The target was a DUF4174 domain-containing protein from Algoriphagus. Its site was a largely helical surface, including the stretches from Ser38 to Arg52 and from Val110 to Ile128.

Target sequence: MNWIAWIVLFVSLQWIKTTEDFIWQNRIIIYSGKGDFSSWQSEARIQDLTDRKLLYFHFKDGKLLNSNYKGKVDEKSFLNKLGLEKNSSEKWVLVGLDGGIKKAGEDIPVLYDIFKTIDAMPMRQSEIKRRD

The binder was an antibody Fv. Its residues are labelled heavy or light and numbered sequentially along each chain, and residues without a chain label belong to the target. All structures and changes in binding came from computation, not experiment.

Starting design: VH: EVQLQESGPSLVKPSQTLSLTCSVTGDSIRYGHWSWIRKFPGNKLEYMGYIYYRGNTYYHPSLKSRISITRDTSKNQYYLQLNSVTTEDTATYYCASPYHEVWGAGTTVTVSS VL: DIVLTQSPATLSVTPGDSVSLSCRASQSIGSNLHWYQQKSHESPRLLIKYAKTLESGIPSRFSGSGSGTDFTLSINSVETEDFGMYFCQQDKTFPLTFGGGTKLEIK

Predicted starting complex, target first:
């Protein structure tokens, strides 16, 4: 016996997550573009994001620029979820807890509108009523 | 169509508690954060606080020791209590929907002996 | 606390003029700035959210620009119903704060 069995430990210390690793963990919004994403980084909105289990991922030129997720991600899996179209310079998708795309757009996602979209979802309404 | 209406006394004596009600129609107060905002004489606005789903609250730090925001989801109403008022609390008080998209008409409260 | 300084305090114009109202933040707030209109004896009305996004039902003569510390509300061809007070508000960080307002009045 030896600590080489700690290869299981290395798995727990170094995770590179795909979009699928967030299924039933978080809602995610993936945005690729040059738009001003600073509204998503607001201290005053942290509770709103946490409460909705919402993680954001801002990509520019194929690279992750900013996120409220602190771990490593497989950037290709995230870009693939966007459905890389040649004629789109700016694109976003909102992925629900079940891993399905719930809404998409080509303009910068507006924070308030994304919150309203999530709050209209049956699963979100059930979360709120259960805690109520 | 969302509508908000403030109600409560127009005159409160110093050291008393100011109590206001916001009645909401057209949306459920279970969702989002529902705010109280006041405008002082001279057009200065102050964000007082909000109540969020599950009853969690945020209060402006200067008011934290004497403010309370509560709700009754069965009546679709939420409430402001401000303890130990002074003449400096004389203002028009507004309730506002999430993201301040809709405001009530406002109610003017005078704190005077 | 983040201080929002609006200028000018009063702006006198003739209907048909185009105007710009300034809001400056004491530190960067990104795009977390919103604009409200308040006419006499009315409640505030949200005009613009996140510096640039026009609220539904607001006329297209209103527009917003800026990010960081310097923000502008523009009214292209002022109409008589546009006179009143204009406030900016930030929600980048607590406490949430408002500007002191600009009064738009008829010349």
């Amino acid at each position: 016996m030896n600590w080489i069995a700690w290869i299981v430990l290395f798995v727990s210390l170094q995770w590179i997550k795909t979009t699928e690793d967030f299924i039933w963990q978080n809602r995610i919004i993936i945005y690729s573009g040059k738009g001003d994403f600073s509204s998503w980084q607001s201290e005053a909105r942290i509770q709103d994001l946490t409460d909705r289990k919402l993680l954001y991922f801002h990509f520019k030129d194929g690279k992750l620029l900013n996120s409220n997720y602190k771990g490593k991600v497989d950037e290709k899996s995230f870009l693939n979820k966007l459905g890389l179209e040649k004629n789109s310079s700016e694109k976003w998708v909102l992925v629900g807890l079940d891993g399905g795309i719930k809404k998409a757009g080509e303009d910068i996602p507006v924070l308030y509108d994304i919150f309203k979209t999530i709050d209209a979802m049956p699963m979100r309404q059930s979360e709120i009523k259960r805690r109520d | 169509e969302v509508q908000l209406q403030e109600s409560g006394p127009s005159l409160v004596k110093p050291s008393q508690t100011l109590s206001l009600t916001c009645s909401v129609t057209g949306d459920s107060i279970r969702y989002g954060h529902w705010s109280w905002i006041r405008k002082f004489p001279g057009n200065k606005l102050e964000y007082m606080g909000y109540i969020y789903y599950r009853g969690n609250t945020y209060y402006h730090p200067s008011l934290k020791s004497r403010i309370s925001i509560t709700r009754d989801t069965s009546k679709n109403q939420y409430y402001l209590q401000l303890n130990s008022v002074t003449t400096e609390d004389t203002a028009t008080y507004y309730c506002a929907s999430p993201y301040h998209e809709v405001w009530g008409a406002g109610t003017t409260v005078t704190v005077s002996s | 606390d983040i201080v929002l300084t609006q200028s000018p305090a009063t702006l006198s114009v003739t209907p048909g003029d185009s105007v710009s109202l300034s809001c400056r933040a004491s530190q960067s707030i990104g795009s977390n700035l919103h604009w409200y209109q308040q006419k006499s004896h009315e409640s505030p009305r949200l005009l613009i959210k996140y510096a640039k996004t026009l609220e539904s039902g607001i006329p297209s003569r209103f527009s917003g620009s800026g990010s960081g510390t310097d923000f502008t509300l523009s009214i292209n061809s002022v109409e008589t119903e546009d006179f009143g007070m204009y406030f900016c508000q930030q929600d980048k960080t607590f406490p949430l704060t408002f500007g002191g307002g600009t009064k738009l009045e008829i010349k």

## Step 1: heavy 50 and 52

The first substitutions were heavy Y50L and Y52F. Heavy Tyr50 only grazed the target's Gln47, whereas heavy Tyr52 lay against Gln47 and Asp51 and hydrogen-bonded to Asp48, Asp51 and Arg52.

Judged against the starting design, the variant's predicted hold was looser, and it was dropped. The leucine made no lasting contact, and the phenylalanine kept only the packing on Gln47. Removing a hydroxyl from such polar surroundings probably contributed.

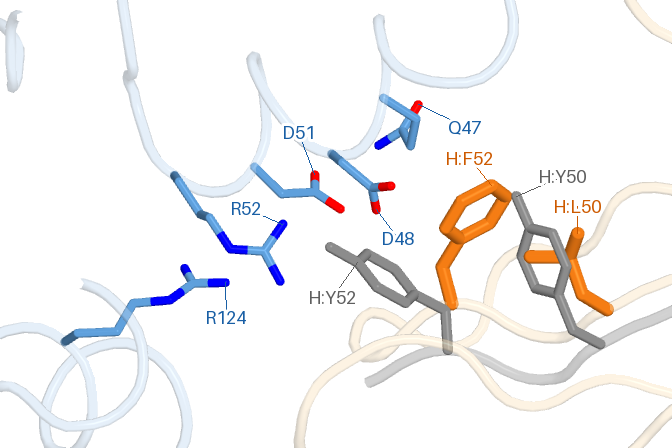
Heavy Y52F and Y50L near Gln47, Asp48, Asp51 and Arg52, with old side chains gray, new ones orange and target residues blue. Here and below, any dashes link polar atoms that lie close in one sampled model; some don't hold up in repeat predictions, and the text doesn't count them.

## Step 2: heavy 54 and light 32

Heavy R54Y replaced an arginine lying against the target's similarly charged Arg131. Light N32V replaced an asparagine resting on Ser39.

The computed verdict was neutral, so neither was kept. The tyrosine packed on Ile128 and Arg131, and the valine still met Ser39. Relieving the apparent charge repulsion brought no net benefit in this pairing.

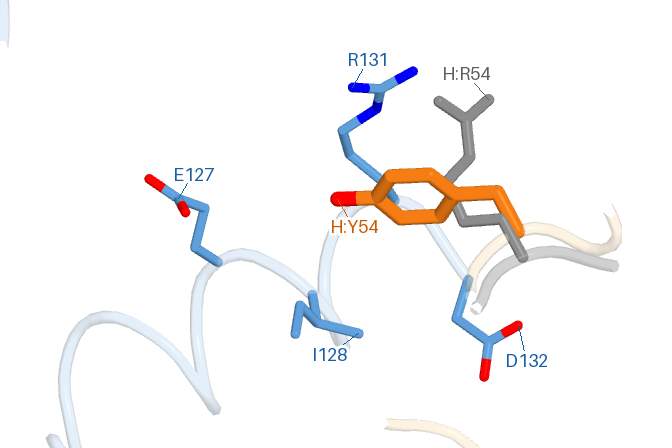
Heavy R54Y near the target's Ile128 and Arg131.

## Step 3: heavy 99 and light 31

Heavy Y99G removed a ring that sat against the target's Tyr112 and Phe115. Light S31Y enlarged a serine with a backbone hydrogen bond to Ser38.

According to the prediction, the pair made the binder far worse at holding the target, and it was discarded. No reliable bound arrangement emerged, so new contacts could not be assigned. Glycine may have left the aromatic patch uncovered, though the added light-chain bulk could also have interfered.

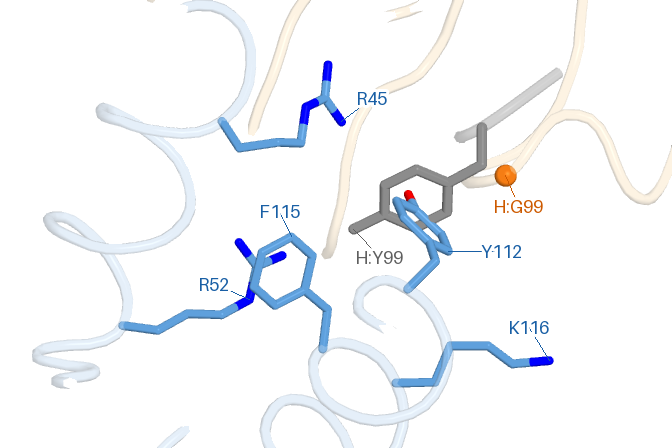
Heavy Y99G near the target's Tyr112 and Phe115.

## Step 4: heavy 99 and 101

Heavy Y99F removed just the hydroxyl from the ring on Tyr112 and Phe115. Heavy E101D shortened the acid paired with the target's Lys116.

With these substitutions, the target was expected to be held more tightly, and the variant became the running best. The phenylalanine kept both aromatic partners and also packed on Lys116. The aspartate preserved the salt bridge, and light Glu55 formed another to the same lysine. A closer fit around Lys116 was a plausible cause, although neither substitution could be credited alone.

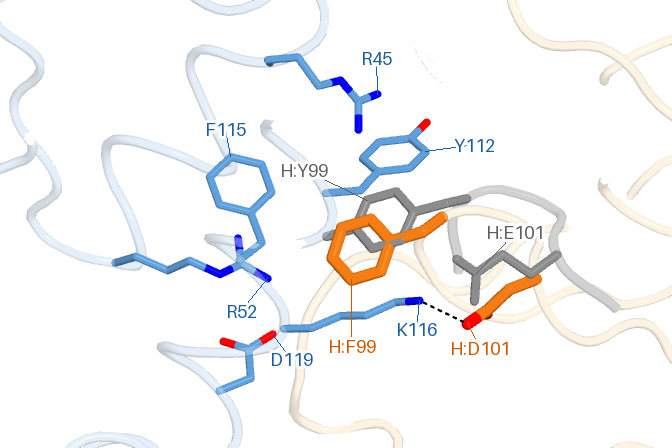
Heavy Y99F and E101D near the target's Tyr112, Phe115 and Lys116.

## Step 5: heavy 33 and light 94

Heavy H33K replaced a histidine that by now only brushed the target's Arg45 and Asp48. Light F94Y added a hydroxyl to a ring lying on Glu43 and Ala44.

The prediction flagged a possible affinity gain, and both were carried forward. The lysine formed a salt bridge with Asp48 and a hydrogen bond to Gln47, which heavy Tyr50 now also bonded. Light Tyr94 stayed on Ala44. A long, positive side chain reaching an acid offered the likeliest explanation.

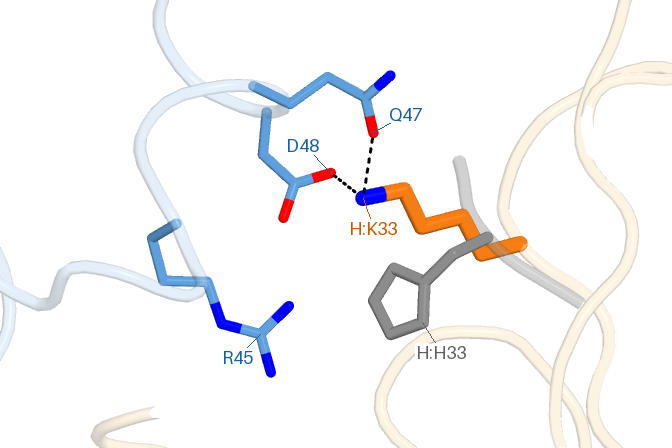
Heavy H33K near the target's Arg45, Gln47 and Asp48.

## Step 6: heavy 101 and light 31, 50 and 92

Heavy D101T removed the acid paired with Lys116, and came with light S31A, Y50H and K92A. Light Ser31 hydrogen-bonded to Ser38, light Tyr50 covered Ser39, Val110, Leu111 and Tyr112, and light Lys92 made backbone hydrogen bonds to Ser42, Glu43 and Ala44.

This variant's modelled binding was weaker than that of the running best, which stood. The salt bridge and the bonds to Ser38 disappeared, and light Ala92 kept only the bond to Ala44. The histidine bonded to the Tyr112 backbone but packed only on Leu111 and Tyr112. Any of these losses could have mattered.

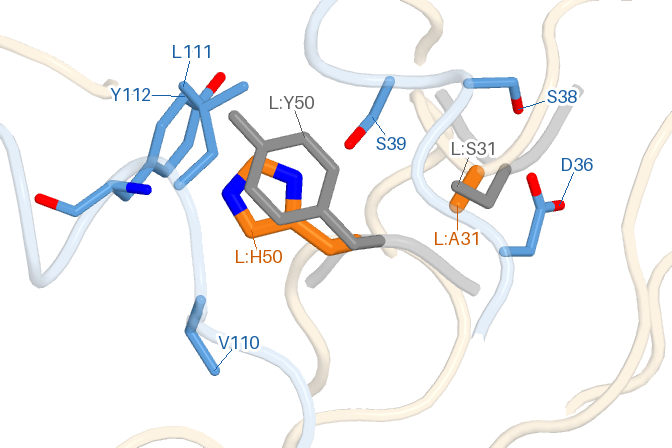
Light Y50H and S31A near the target's Ser38, Ser39, Val110, Leu111 and Tyr112.

## Step 7: heavy 30 and 54, light 30 and 32

Heavy R30V and R54K replaced arginines, the first salt-bridged to the target's Asp132 and the second engaging Arg131 and Asp132. Light G30I and N32P replaced a glycine skimming Asp36 and Ser38 and the asparagine on Ser39.

Against the running best, the predicted grip was looser, and the set was dropped. The valine packed on Ile128 and Asp132, the lysine lost the bond to the Arg131 backbone, and the isoleucine met Ser38. Proline, which restricts the backbone, only grazed Ser42 and may have distorted its loop, since light Ser31 lost its backbone bond to Ser38.

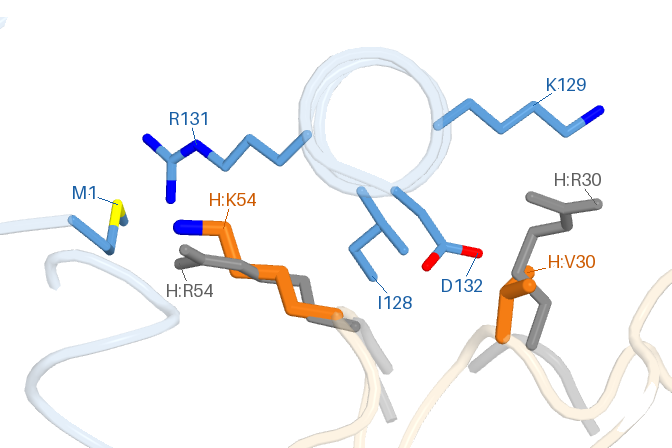
Heavy R54K and R30V near the target's Ile128, Arg131 and Asp132.

## Step 8: heavy 53 and light 32

Heavy Y53V replaced a tyrosine that lay on the target's Ile128 and Arg131 and hydrogen-bonded to the latter. Light N32H put a ring in place of the asparagine on Ser39.

The computed verdict was a large loss, and neither was kept. The valine reached only Ile128, while the histidine gained hydrogen bonds to the backbone of Ser38, Ser39 and Gln41. Either those bonds could not offset the missing tyrosine, or the histidine fitted less comfortably than they suggested.

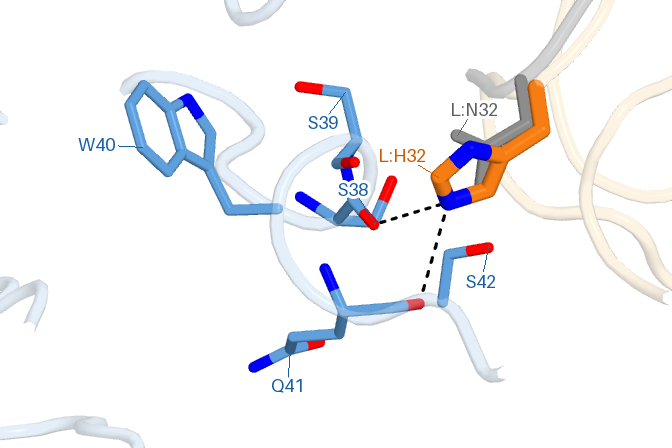
Light N32H near the target's Ser38, Ser39, Gln41 and Ser42.

## Step 9: heavy 52 and light 91

Heavy Y52W enlarged the ring on Gln47 and Asp51. Light D91R reversed the charge of an aspartate that formed a salt bridge with the target's Arg45 and hydrogen-bonded to Tyr112.

The prediction left the binder no better or worse at holding the target, so the running best stood. Tryptophan kept the packing but lost the hydrogen bond to Asp51. The arginine now faced a like charge, yet made a backbone hydrogen bond to Arg45 and both bonded to and packed on Tyr112, which perhaps compensated.

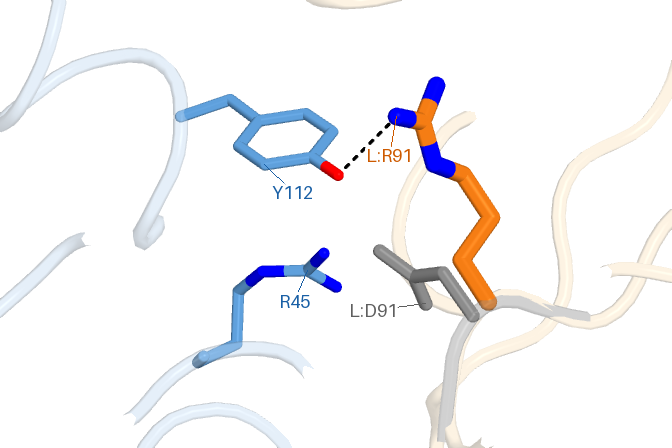
Light D91R near the target's Arg45 and Tyr112.

## Step 10: heavy 99 and 101

Heavy F99I replaced the ring on Tyr112, Phe115 and Lys116 with a branched side chain. Heavy D101Q neutralized the salt-bridge partner of Lys116.

With this pair, the target was expected to be held much more weakly, and it was discarded. Isoleucine still touched both aromatic residues, and glutamine packed on Tyr112, but neither engaged Lys116. Hydrophobic contact alone seemed a poor replacement for a flat ring beside an acid.

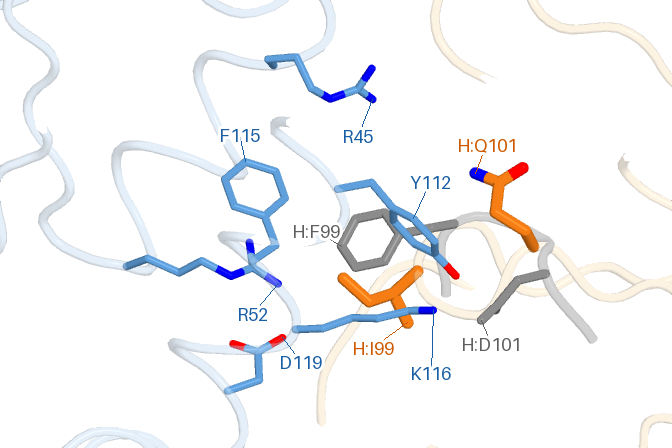
Heavy F99I and D101Q near the target's Tyr112, Phe115 and Lys116.

## Step 11: heavy 30, 33 and 53, light 30

Heavy R30S and K33V removed the charges paired with the target's Asp132 and Asp48. Heavy Y53F altered the tyrosine bonded to Arg131, and light G30Y enlarged the glycine near Ser38.

The prediction flagged a possible affinity loss, and none was kept. The serine and valine made only glancing contacts. The phenylalanine lay on Asp51 and Ile128, and the new tyrosine on Ser38 and Gln41. This packing, and a new salt bridge from heavy Arg54 to Asp51, apparently did not repay the lost polar contacts.

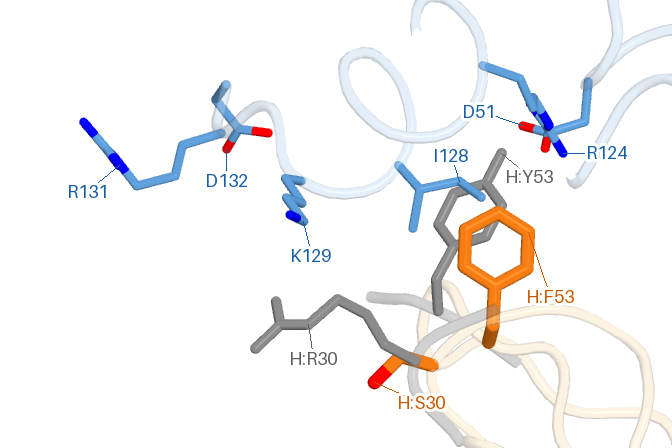
Heavy Y53F and R30S near the target's Asp51, Ile128, Arg131 and Asp132.

## Step 12: heavy 31, 58 and 100, light 32

Heavy Y31R replaced a tyrosine on the target's Gln125 and Ile128. Heavy Y58S and H100L changed residues with no lasting target contact, and light N32A trimmed the asparagine on Ser39.

This variant's modelled binding was stronger, and it became the running best. The arginine packed on Ile128, the alanine just brushed Ser42, and heavy Ser58 and Leu100 stayed clear of the target. Heavy Lys33 and Arg54 even lost hydrogen bonds. The contacts did not explain the gain.

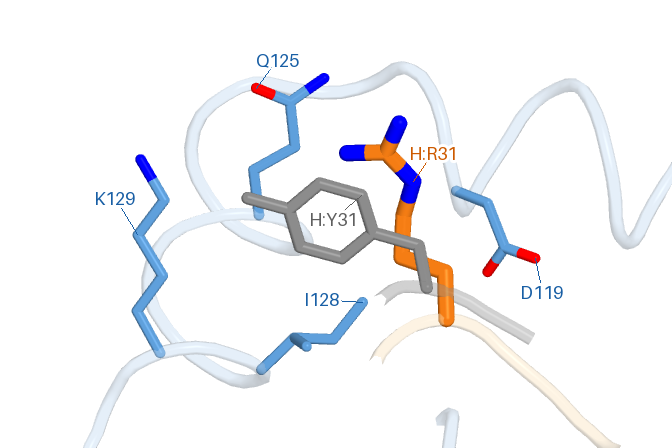
Heavy Y31R near the target's Gln125 and Ile128.

## Step 13: heavy 31, 52 and 99, light 91

Heavy R31K changed the residue on Ile128, heavy Y52V removed the ring on Gln47 and Asp51, and heavy F99Y restored a hydroxyl to the ring on Tyr112 and Phe115. Light D91E lengthened the acid paired with Arg45.

Judged against the running best, the predicted hold was looser, and the set was dropped. The lysine and glutamate preserved the earlier contacts, and heavy Tyr99 added hydrogen bonds to Arg52 and Asp119. The valine lost steady contact with the target, making it the likeliest cause.

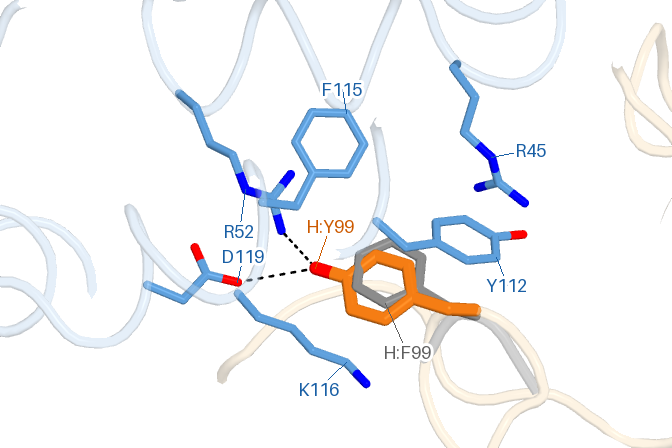
Heavy F99Y near the target's Arg52, Tyr112, Phe115 and Asp119.

## Step 14: light 49 and 94

Light K49P replaced a framework lysine that lay on the target's Val110 and Tyr112 and formed a salt bridge with Asp113. Light Y94F removed the hydroxyl from the ring on Ala44.

The computed verdict was a large loss, and both were discarded. Proline touched only Tyr112, and phenylalanine made no lasting contact. Because earlier designs had accommodated light Phe94, suspicion fell mainly on the proline, which removed the salt bridge and may have strained the backbone.

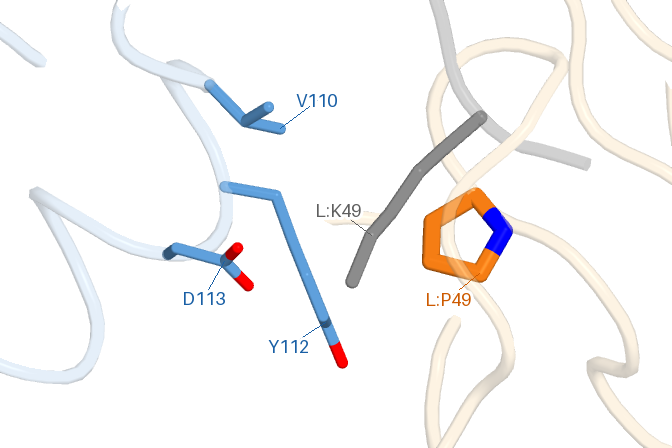
Light K49P near the target's Val110, Tyr112 and Asp113.

## Step 15: heavy 33, 50 and 99, light 92

Heavy K33Y removed the charge paired with Asp48, heavy Y50H replaced a tyrosine bonded to Gln47, and heavy F99V shrank the ring on Arg45, Tyr112, Phe115 and Lys116. Light K92Q changed a residue lying on Ser42 and bonded, backbone to backbone, with Glu43 and Ala44.

According to the prediction, the binder became far worse at holding the target, and the running best stood. Heavy Tyr33 bonded to Arg45 and packed on Asp48, but could form no salt bridge. The histidine lost contact, the valine reached only Tyr112, and the glutamine lost the bond to Ala44. Losing the ring at heavy 99 again seemed costly.

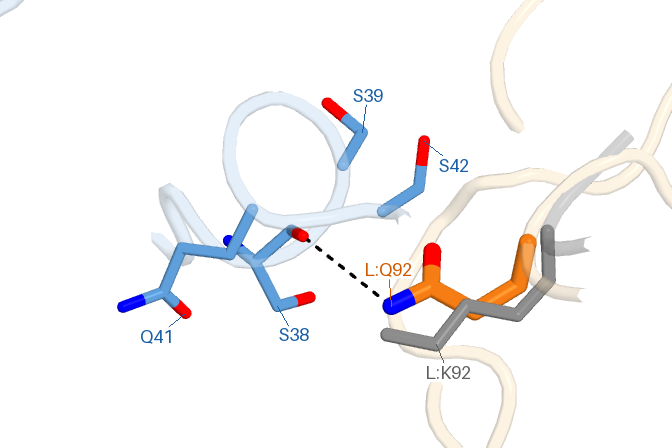
Light K92Q near the target's Gln41 and Ser42.

## Step 16: heavy 31 and light 50

Heavy R31Q replaced the arginine on the target's Ile128. Light Y50D replaced the ring spanning Ser39, Val110, Leu111 and Tyr112.

With these substitutions, the target was expected to be held more weakly, and neither was kept. The glutamine packed on Asp119 and Ile128, while the aspartate made only a hydrogen bond to Ser39. A short acid was probably ill suited to this largely nonpolar patch.

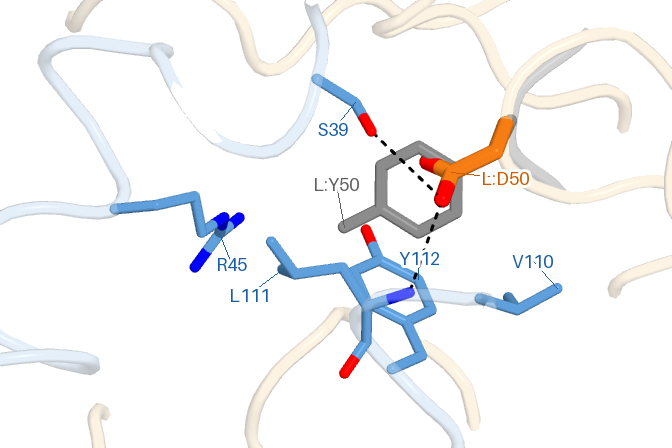
Light Y50D near the target's Ser39, Val110, Leu111 and Tyr112.

## The resulting design

The overall best came from step 12. It carried heavy Y31R, H33K, Y58S, Y99F, H100L and E101D, with light N32A and F94Y. Its interface was modelled with confidence, and its predicted binding was far better than that of the starting design.

Final design: VH: EVQLQESGPSLVKPSQTLSLTCSVTGDSIRRGKWSWIRKFPGNKLEYMGYIYYRGNTSYHPSLKSRISITRDTSKNQYYLQLNSVTTEDTATYYCASPFLDVWGAGTTVTVSS VL: DIVLTQSPATLSVTPGDSVSLSCRASQSIGSALHWYQQKSHESPRLLIKYAKTLESGIPSRFSGSGSGTDFTLSINSVETEDFGMYFCQQDKTYPLTFGGGTKLEIK

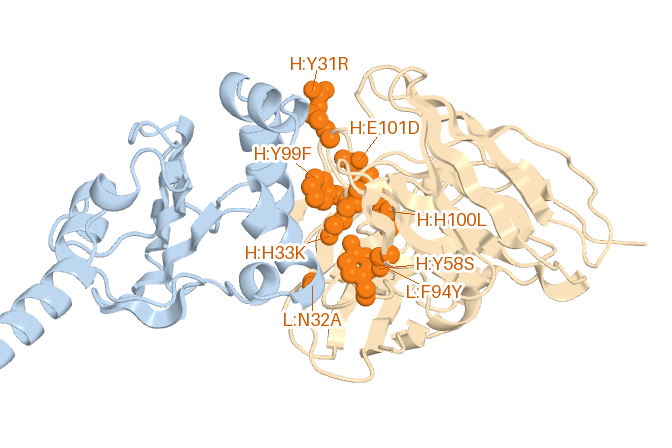
The final complex, with the target pale blue, the binder pale orange and side chains that differ from the start as orange spheres.

Since substitutions always came in groups, preferences at single positions remained inferences. The predictions favored aromatic rings around the target's Tyr112: phenylalanine at heavy 99, reaching Phe115 and Lys116, and tyrosine at light 50, covering Val110 and Leu111. They also favored complementary charges, with heavy Asp101 facing Lys116, heavy Lys33 facing Asp48 and light Lys49 facing Asp113. Light Asp91 paired with Arg45, although a variant with arginine there was tolerated.

Along Gln47 and Asp51, the predictions favored tyrosines at heavy 50, 52 and 53, with tryptophan tolerated at heavy 52. Light 92 to 94 held the stretch from Ser42 to Ala44, partly through backbone bonds, and a small side chain sufficed at light 32. The changes to avoid were those that accompanied predicted losses: trading these rings for small or aliphatic residues, removing the charge at heavy 33 or 101, and placing proline at light 32 or 49.